# Mutating a minibinder against TsaE

The target was the tRNA threonylcarbamoyladenosine biosynthesis protein TsaE from a Paracoccaceae bacterium.

Target sequence: MTPLVSESESHTQEIAIKLLPYLEAGMVLLLNGPIGAGKSVFARAIISSLLAKSDREEDIPSPTFTLVQSYETEEFEIWHVDLYRIESELEIIELGLEEAFETSLCIIEWGEKLGRFTPDNHIEISFEPMTSFKSGRRLTFTTKDSKYAHRIARALE

Starting binder sequence: MSRRIRFLVRQIATKLYEGDEDDRDELRAELAELAAEVEAADFTDEERRIFLDGLRRTAAAVEAGRYEEGFELFRRHLKEFRAARRR

Co-folded model of the target and the binder:
């Protein structure tokens, strides 16, 4: 899909918030890109906004060391996953991630680490730093699902 | 799915992935227990059939010492089971 330019951290948050009406259980968002590319900013914006819709306020600590942080809303559970530190596929099995893909909204940082566990149907969001904007990021949305592609296009128009 | 079924699924998947021959007896027992839990669970006939068929094929692979094959069979049938539940 055509890349989208985010000019700042707050612009990245705004892009994330535009997706909210279209997010549901069973969706898997794979956030790919280097350290500091805005993946966590994007993830936290989604999680905090969905919690706010359920009249909840929670600290949203990074799952880099815990691998998973889960949050309950009135509609579904959210799994915030960071695979940066995983050492083997055994950890993916032990976390129960494949079940979560079917039952929860999953937001996964470093999703390329999933390998053969990557769900067939997902939305990949690639974050690329830009040299033309100091805080700028190029975001590319990729999905094989035409319904997801339509939702993203509508959210971001 | 019940907490007991989820626990057994993770235990079995872990042992199949590791492929340790010393785990064979325990793996056999866990597969049998999971089959009993699936029989008793409030699933549709189609859901139960998919799950149990996968367990039978997985058990056969374990008895043949083919743990990698068993792992992939187990994962594939669980995926089919979850797809059936989503309908």
């Amino acid at each position: 899909m055509t890349p989208l330019v985010s000019e700042s951290e707050s612009h990245t948050q705004e892009i994330a918030i535009k997706l909210l009406p279209y997010l549901e259980a069973g969706m898997v968002l794979l956030l790919n890109g280097p350290i500091g590319a805005g993946k966590s900013v994007f993830a936290r914006a989604i999680i905090s906004s969905l919690l706010a819709k359920s009249d909840r306020e929670e600290d949203i600590p990074s799952p880099t060391f815990t691998l998973v942080q889960s949050y309950e809303t009135e509609e579904f559970e959210i799994w915030h996953v960071d695979l940066y530190r995983i050492e083997s596929e055994l950890e993916i099995i032990e976390l129960g991630l494949e079940e979560a893909f079917e039952t929860s909204l999953c937001i996964i940082e470093w999703g390329e680490k999933l390998g053969r566990f990557t769900p067939d149907n997902h939305i990949e969001i690639s974050f690329e730093p830009m040299t033309s904007f100091k805080s700028g990021r190029r975001l590319t949305f990729t999905t094989k699902d035409s319904k997801y592609a339509h939702r993203i296009a509508r959210a971001l128009e | 799915m019940s907490r007991r079924i989820r626990f057994l699924v993770r235990q079995i998947a872990t042992k199949l992935y590791e492929g340790d021959e010393d785990d064979r007896d325990e793996l056999r027992a866990e597969l049998a227990e999971l089959a009993a839990e699936v029989e008793a669970a409030d699933f549709t006939d189609e859901e139960r059939r998919i799950f149990l068929d996968g367990l039978r094929r997985t058990a056969a692979a374990v008895e043949a010492g083919r743990y990698e094959e068993g792992f992939e069979l187990f994962r594939r049938h669980l995926k089919e089971f979850r797809a059936a539940r989503r309908r």

Every structure and outcome here was computed, with no binding measurements behind it.

## R75E

The first design put glutamate at position 75, in the binder's fourth helix. Arg75 had formed a salt bridge with the target's Glu98, hydrogen-bonded to the backbone of its Arg116 and rested against its Phe117. The mutation was predicted to impair binding. The complex could not be modelled reliably, perhaps because an attraction to Glu98 had become a repulsion.

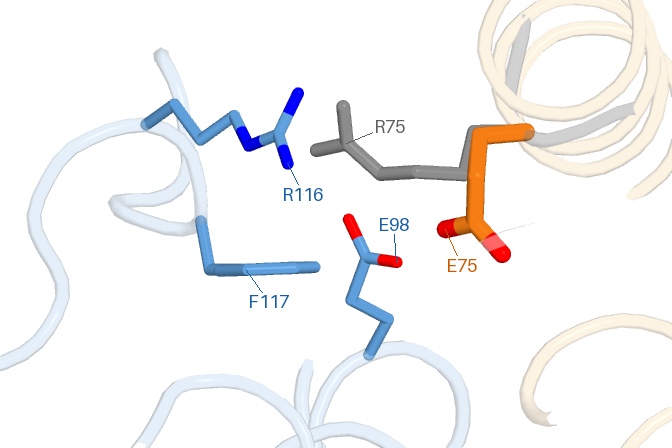
R75E overlaid on the parent's pose, with the old side chain gray, the new one orange, and target Glu98, Arg116 and Phe117 blue. Here and below, any dashes link polar atoms that lie close in one sampled model; the text follows the consensus of the predictions, so the two can differ.

## A13K

Ala13, in the binder's first helix, only grazed the target's Ile93. With lysine there, predicted binding was stronger, and this design became the parent.

Lys13 lay against Ile93 and formed salt bridges with target Glu98 and Glu99. Lysine probably suited the spot because its hydrocarbon stem can cover a greasy residue while its charged tip reaches acids. The gain came even though binder Arg6 let go of target Glu99 and binder Lys79 of target Asp120.

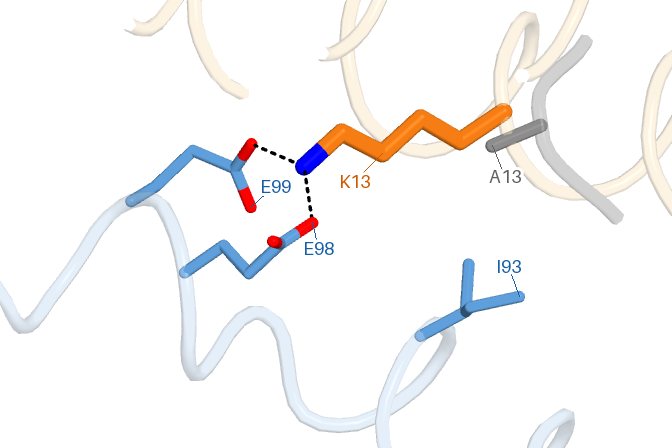
A13K with target Ile93, Glu98 and Glu99.

## R86K

Near the binder's C-terminus, Arg86 made a salt bridge with the target's Glu102. Shortening it to lysine was predicted to be harmless, but no advance, so the parent stayed. Lys86 merely brushed target Gly26 and Asn121. Binder Arg82 took over the bridge and binder Arg6 regained contact with target Glu99, which may have offset the loss.

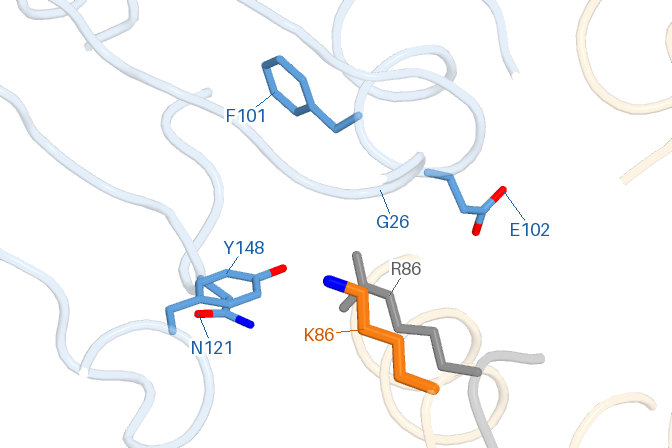
R86K with target Gly26, Phe101, Glu102, Asn121 and Tyr148.

## R10A

The binder's Arg10 leaned on the target's Glu94 from the first helix. Cutting it back to alanine was predicted to be harmful. Ala10 made only a faint contact with target Ile93, suggesting that this position needed a longer side chain to reach Glu94.

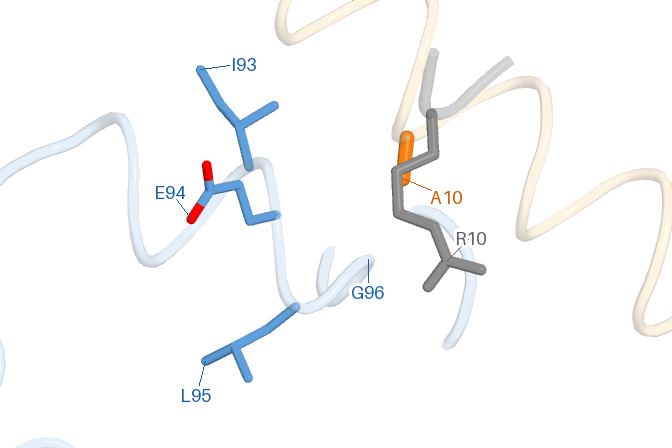
R10A with target Ile93, Glu94, Leu95 and Gly96.

## V9A, K13M and R75Y

Three binder residues changed together. Val9 had sat against target Glu99, Lys13 had engaged target Ile93, Glu98 and Glu99, and Arg75 had held target Glu98, Arg116 and Phe117. Predicted binding was far weaker, and no dependable binding mode emerged. Removing both positive partners of Glu98 is a plausible cause, though the blame cannot be divided among the mutations.

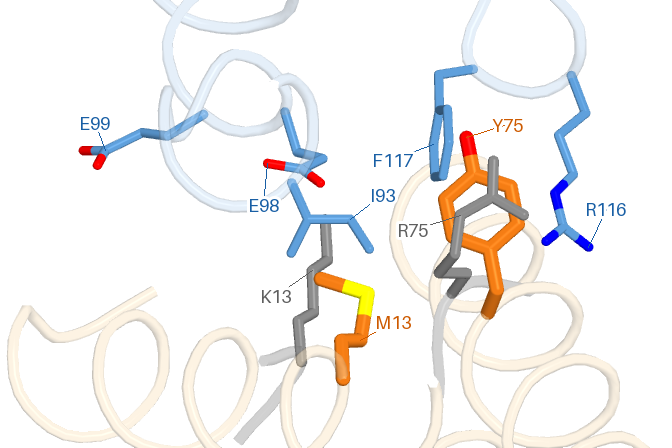
R75Y and K13M with target Ile93, Glu98, Glu99, Arg116 and Phe117.

## K13L, E18L and K79R

This design replaced binder Lys13, with its two salt bridges, along with two peripheral residues: Glu18, which skimmed target Leu90, and Lys79, which skimmed target Glu98. Predicted binding was essentially unchanged, and the parent was kept.

Leu13 hardly reached target Ile93, Leu18 made no lasting contact, and Arg79 stayed at the edge of Glu98. Binder Arg6 returned to target Glu99, but the contacts do not clearly explain why losing the bridges cost so little.

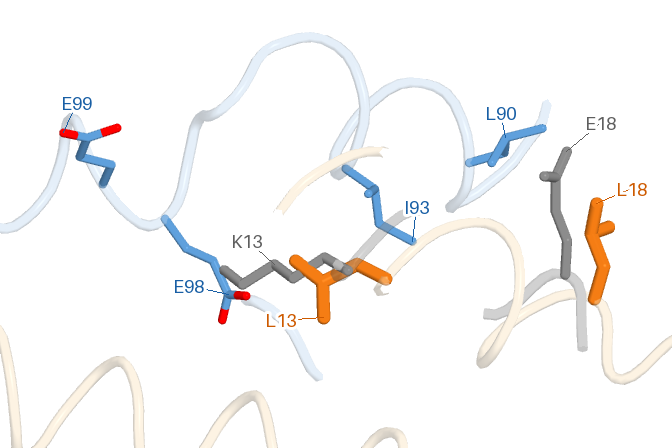
K13L and E18L with target Leu90, Ile93, Glu98 and Glu99.

## R75L

Binder Arg75 bridged to the target's Glu98 and touched its Phe117, while the hydrogen bond to the backbone of target Arg116 brought two positive residues close together. Leucine in its place was predicted to impair binding severely, leaving the binder's placement uncertain. Leucine can neither pair with an acid nor donate a side-chain hydrogen bond, and those losses apparently outweighed any relief from repulsion.

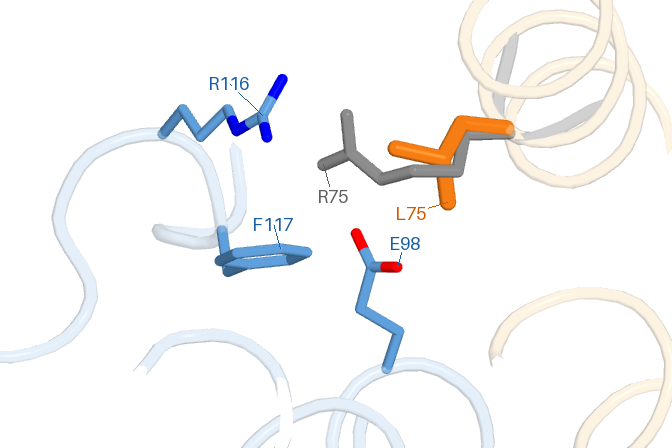
R75L overlaid on the parent's pose, with target Glu98, Arg116 and Phe117.

## K13P

Proline was next to replace binder Lys13, the partner of target Ile93, Glu98 and Glu99. It was predicted to be very harmful, and the modelling gave no trustworthy complex. Besides removing the charge, proline lacks the backbone NH that a helix relies on, so it may have distorted the first helix.

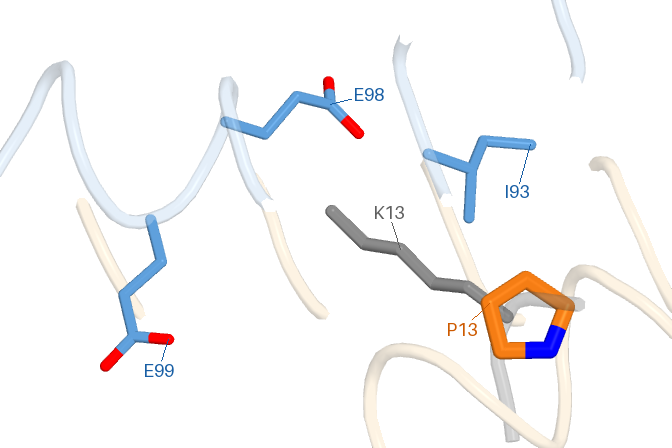
K13P with target Ile93, Glu98 and Glu99.

## V9R

Val9, on the binder's first helix, nestled against the target's Glu99. Arginine there made predicted binding much weaker. No convincing arrangement was found, so the cause is unclear. A positive charge might seem a natural match for glutamate, but the space may have been too tight for so long a side chain.

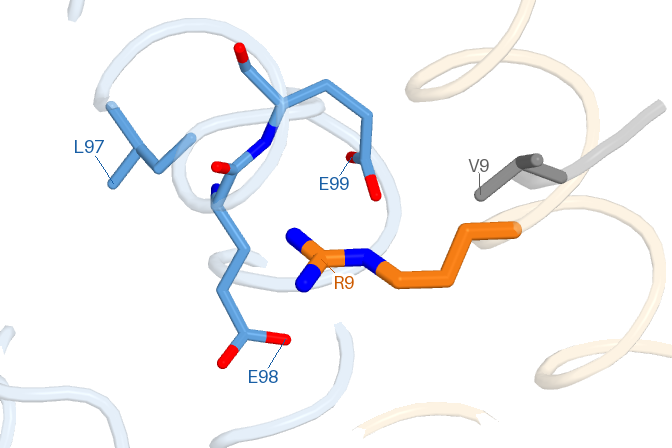
V9R overlaid on the parent's pose, with target Leu97, Glu98 and Glu99.

## R10Y, E72Y and R86H

In the parent, binder Arg10 touched target Glu94, while binder Glu72 and Arg86 formed salt bridges with target Arg116 and Glu102, respectively. Swapping all three for ring-bearing residues was predicted to do great harm. The binder found no well-defined position, possibly because so many charged contacts went at once, but no single mutation can be blamed.

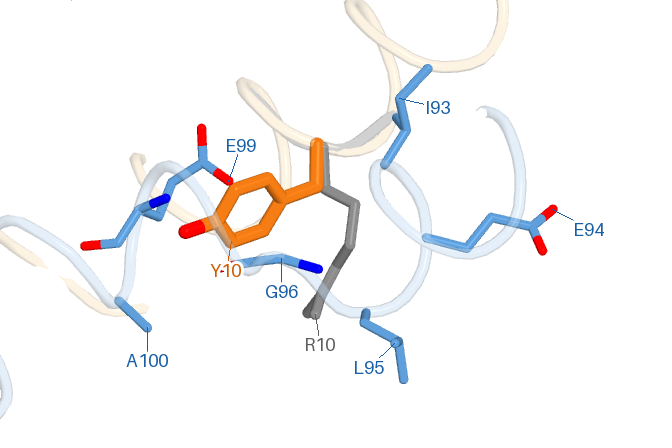
R10Y overlaid on the parent's pose, with target Ile93, Glu94, Leu95, Gly96, Glu99 and Ala100.

## T14V

Thr14, in the binder's first helix, lightly touched the target's Leu90, Ile93 and Glu94. Changing it to valine was predicted to be helpful, and the mutation joined A13K in the new parent.

Val14 settled against Leu90. Valine has nearly the shape of threonine, with a methyl group where the hydroxyl was, which likely made it a better neighbour for this hydrophobic patch.

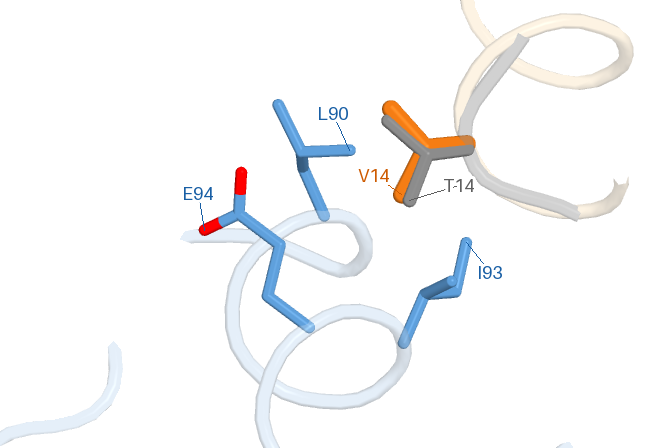
T14V with target Leu90, Ile93 and Glu94.

## F71D, R75W and R82H

These mutations all fell in the binder's fourth helix. Phe71 had covered target Ile93 and Phe117, Arg75 had engaged target Glu98, Arg116 and Phe117, and Arg82 had bridged to target Glu99 while touching target Glu102. Predicted binding fell sharply, with no credible complex. An acid facing hydrophobic residues and the loss of two salt bridges could each have contributed.

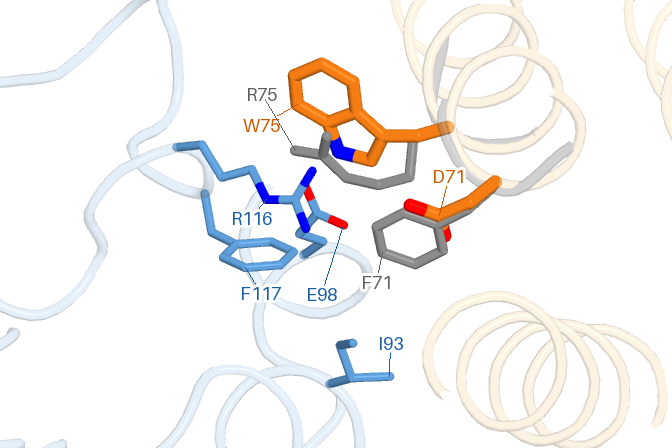
R75W and F71D overlaid on the parent's pose, with target Ile93, Glu98, Arg116 and Phe117.

## K13L

Leucine now replaced binder Lys13 on its own, at the site facing target Ile93, Glu98 and Glu99. Predicted binding was weaker. Leu13 only glanced off Ile93, both salt bridges disappeared, and binder Val9 lost touch with Glu99, suggesting that hydrophobicity could not stand in for lysine's reach and charge. The earlier neutral result with Leu13 may have depended on its companion mutations or its different parent.

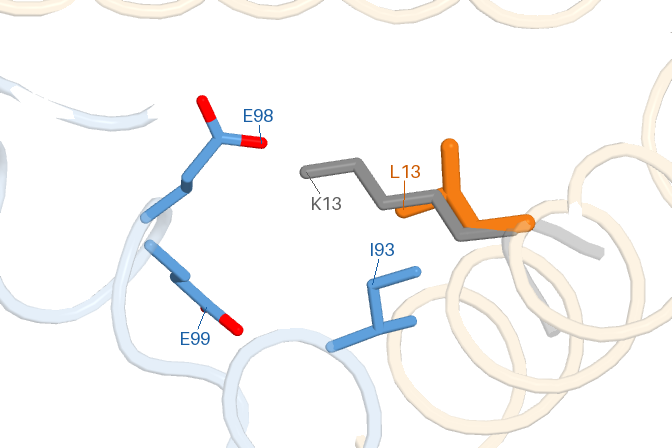
K13L with target Ile93, Glu98 and Glu99.

## K13Y

Tyrosine was then tried in place of binder Lys13 and its contacts with target Ile93, Glu98 and Glu99. This was predicted to impair binding greatly.

Tyr13 still lay against Ile93 and hydrogen-bonded to Glu98, while binder Lys79 gained a bridge to target Asp120 and binder Arg82 touched Glu98. However, lysine's bridges were gone, binder Val9 left Glu99, and binder Tyr17 lost both its hydrogen bond to target Glu89 and its contact with Ile93. The bulky ring may have shifted the first helix.

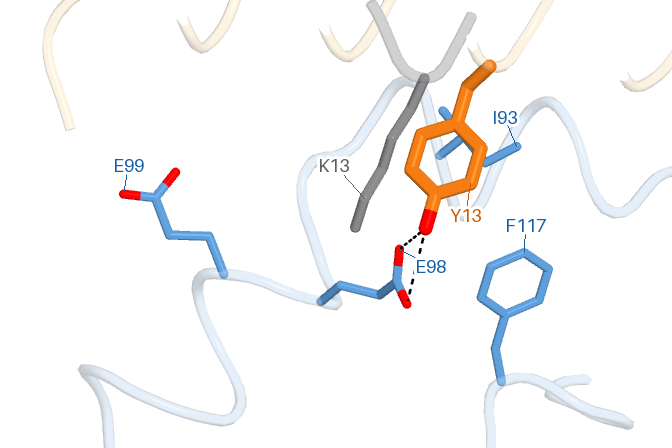
K13Y with target Ile93, Glu98, Glu99 and Phe117.

## R6F, L34A and R82W

In the parent, neither Arg6 in the binder's first helix nor Leu34 in its second made consistent contact with the target. Binder Arg82 bridged to target Glu99 and touched target Glu102. Together the three mutations were predicted to improve binding markedly, and all were carried forward.

Phe6 lay across target Glu99 and Thr103, Trp82 covered Glu102 and Thr103, and Ala34 stayed out of the interface. Broad rings can bury the carbon-rich parts of glutamate and threonine, which may have more than repaid the lost salt bridge. None of the three was tested alone, so the credit belongs to the set.

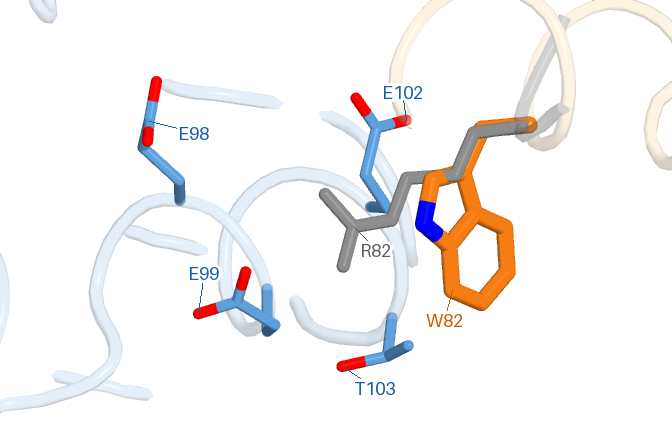
R82W with target Glu98, Glu99, Glu102 and Thr103.

## K79R

Binder Lys79 had only a marginal contact with the target's Glu98. Arginine was predicted to be neutral, and the parent was retained. Arg79 formed no persistent contact, while binder Arg75 came near the like charge of target Arg116. Position 79 seemed too peripheral for this conservative swap to matter.

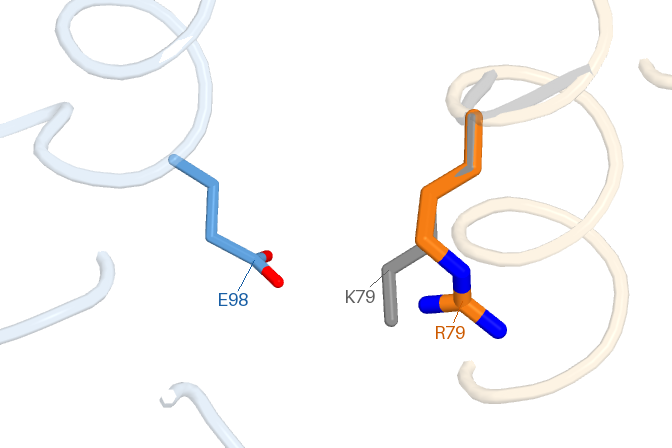
K79R with target Glu98.

## R75S

Serine took the place of binder Arg75, which lay against target Glu98 and Phe117, bridged to the former and bonded to the backbone of target Arg116. Predicted binding was far weaker.

Ser75 made no stable contact, presumably being too short to reach. Binder Val14 picked up target Ile93 and Glu94, but binder Phe6 slipped off target Thr103. As with the other replacements here, the likely problem was losing arginine's combination of length, charge and hydrogen bonding.

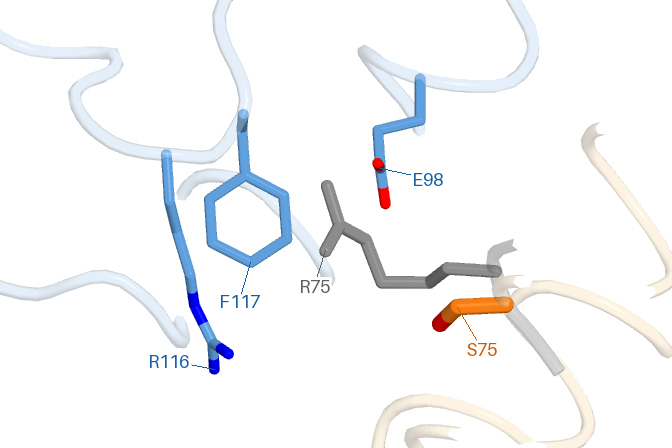
R75S with target Glu98, Arg116 and Phe117.

## Y17R

Tyr17, in the binder's first helix, hydrogen-bonded to the target's Glu89 and rested on its Glu89, Leu90 and Ile93. Arginine was predicted to be highly harmful, and the complex could no longer be placed with any certainty. Although arginine could in principle pair with Glu89, it was probably a poor substitute for a ring covering two hydrophobic residues.

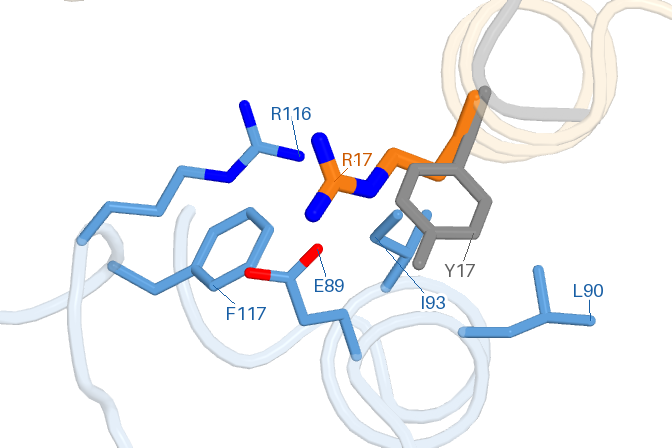
Y17R overlaid on the parent's pose, with target Glu89, Leu90, Ile93, Arg116 and Phe117.

## The final design and what the predictions favor

The best design carried R6F, A13K, T14V, L34A and R82W. Its predicted binding was far stronger than that of the starting binder, and its interface was modelled with confidence.

Final binder sequence: MSRRIFFLVRQIKVKLYEGDEDDRDELRAELAEAAAEVEAADFTDEERRIFLDGLRRTAAAVEAGRYEEGFELFRRHLKEFWAARRR

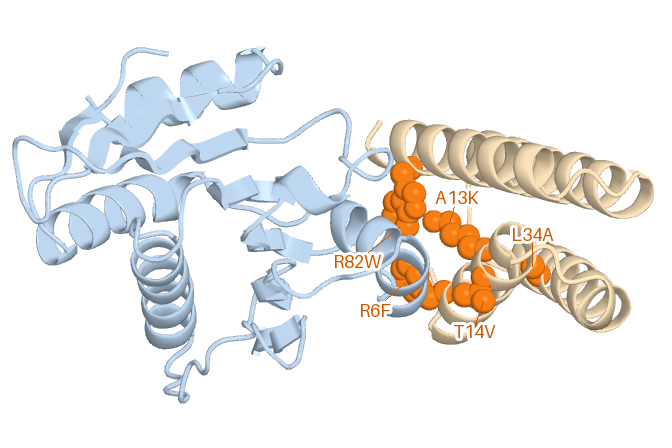
The final complex, with the target pale blue, the binder pale orange and the mutated side chains as orange spheres.

The predictions favor a binder that meets the target's Glu98 with long, positive side chains: arginine at binder position 75, which also reaches the backbone of target Arg116, and lysine at 13, which also pairs with target Glu99. For the target's hydrophobic Leu90, Ile93 and Phe117, they favor valine at binder position 14 and tyrosine at 17. Binder Phe71 completed that cover, though it was never mutated alone.

Around target Glu99, Glu102 and Thr103, the favored design had aromatic rings at binder positions 6 and 82, introduced together with L34A. Binder Val9 and Arg10 appeared worth keeping, and Glu72 and Arg86 supplied further salt bridges, although lysine was tolerated at 86.

The predictions argue against replacing binder Arg75, putting proline, tyrosine or leucine alone at 13, or trimming position 10 to alanine. They also discourage adding positive charge merely because the target is acidic: arginine at binder position 9 or 17 was predicted to weaken binding sharply, probably because shape and hydrophobic contact mattered more there.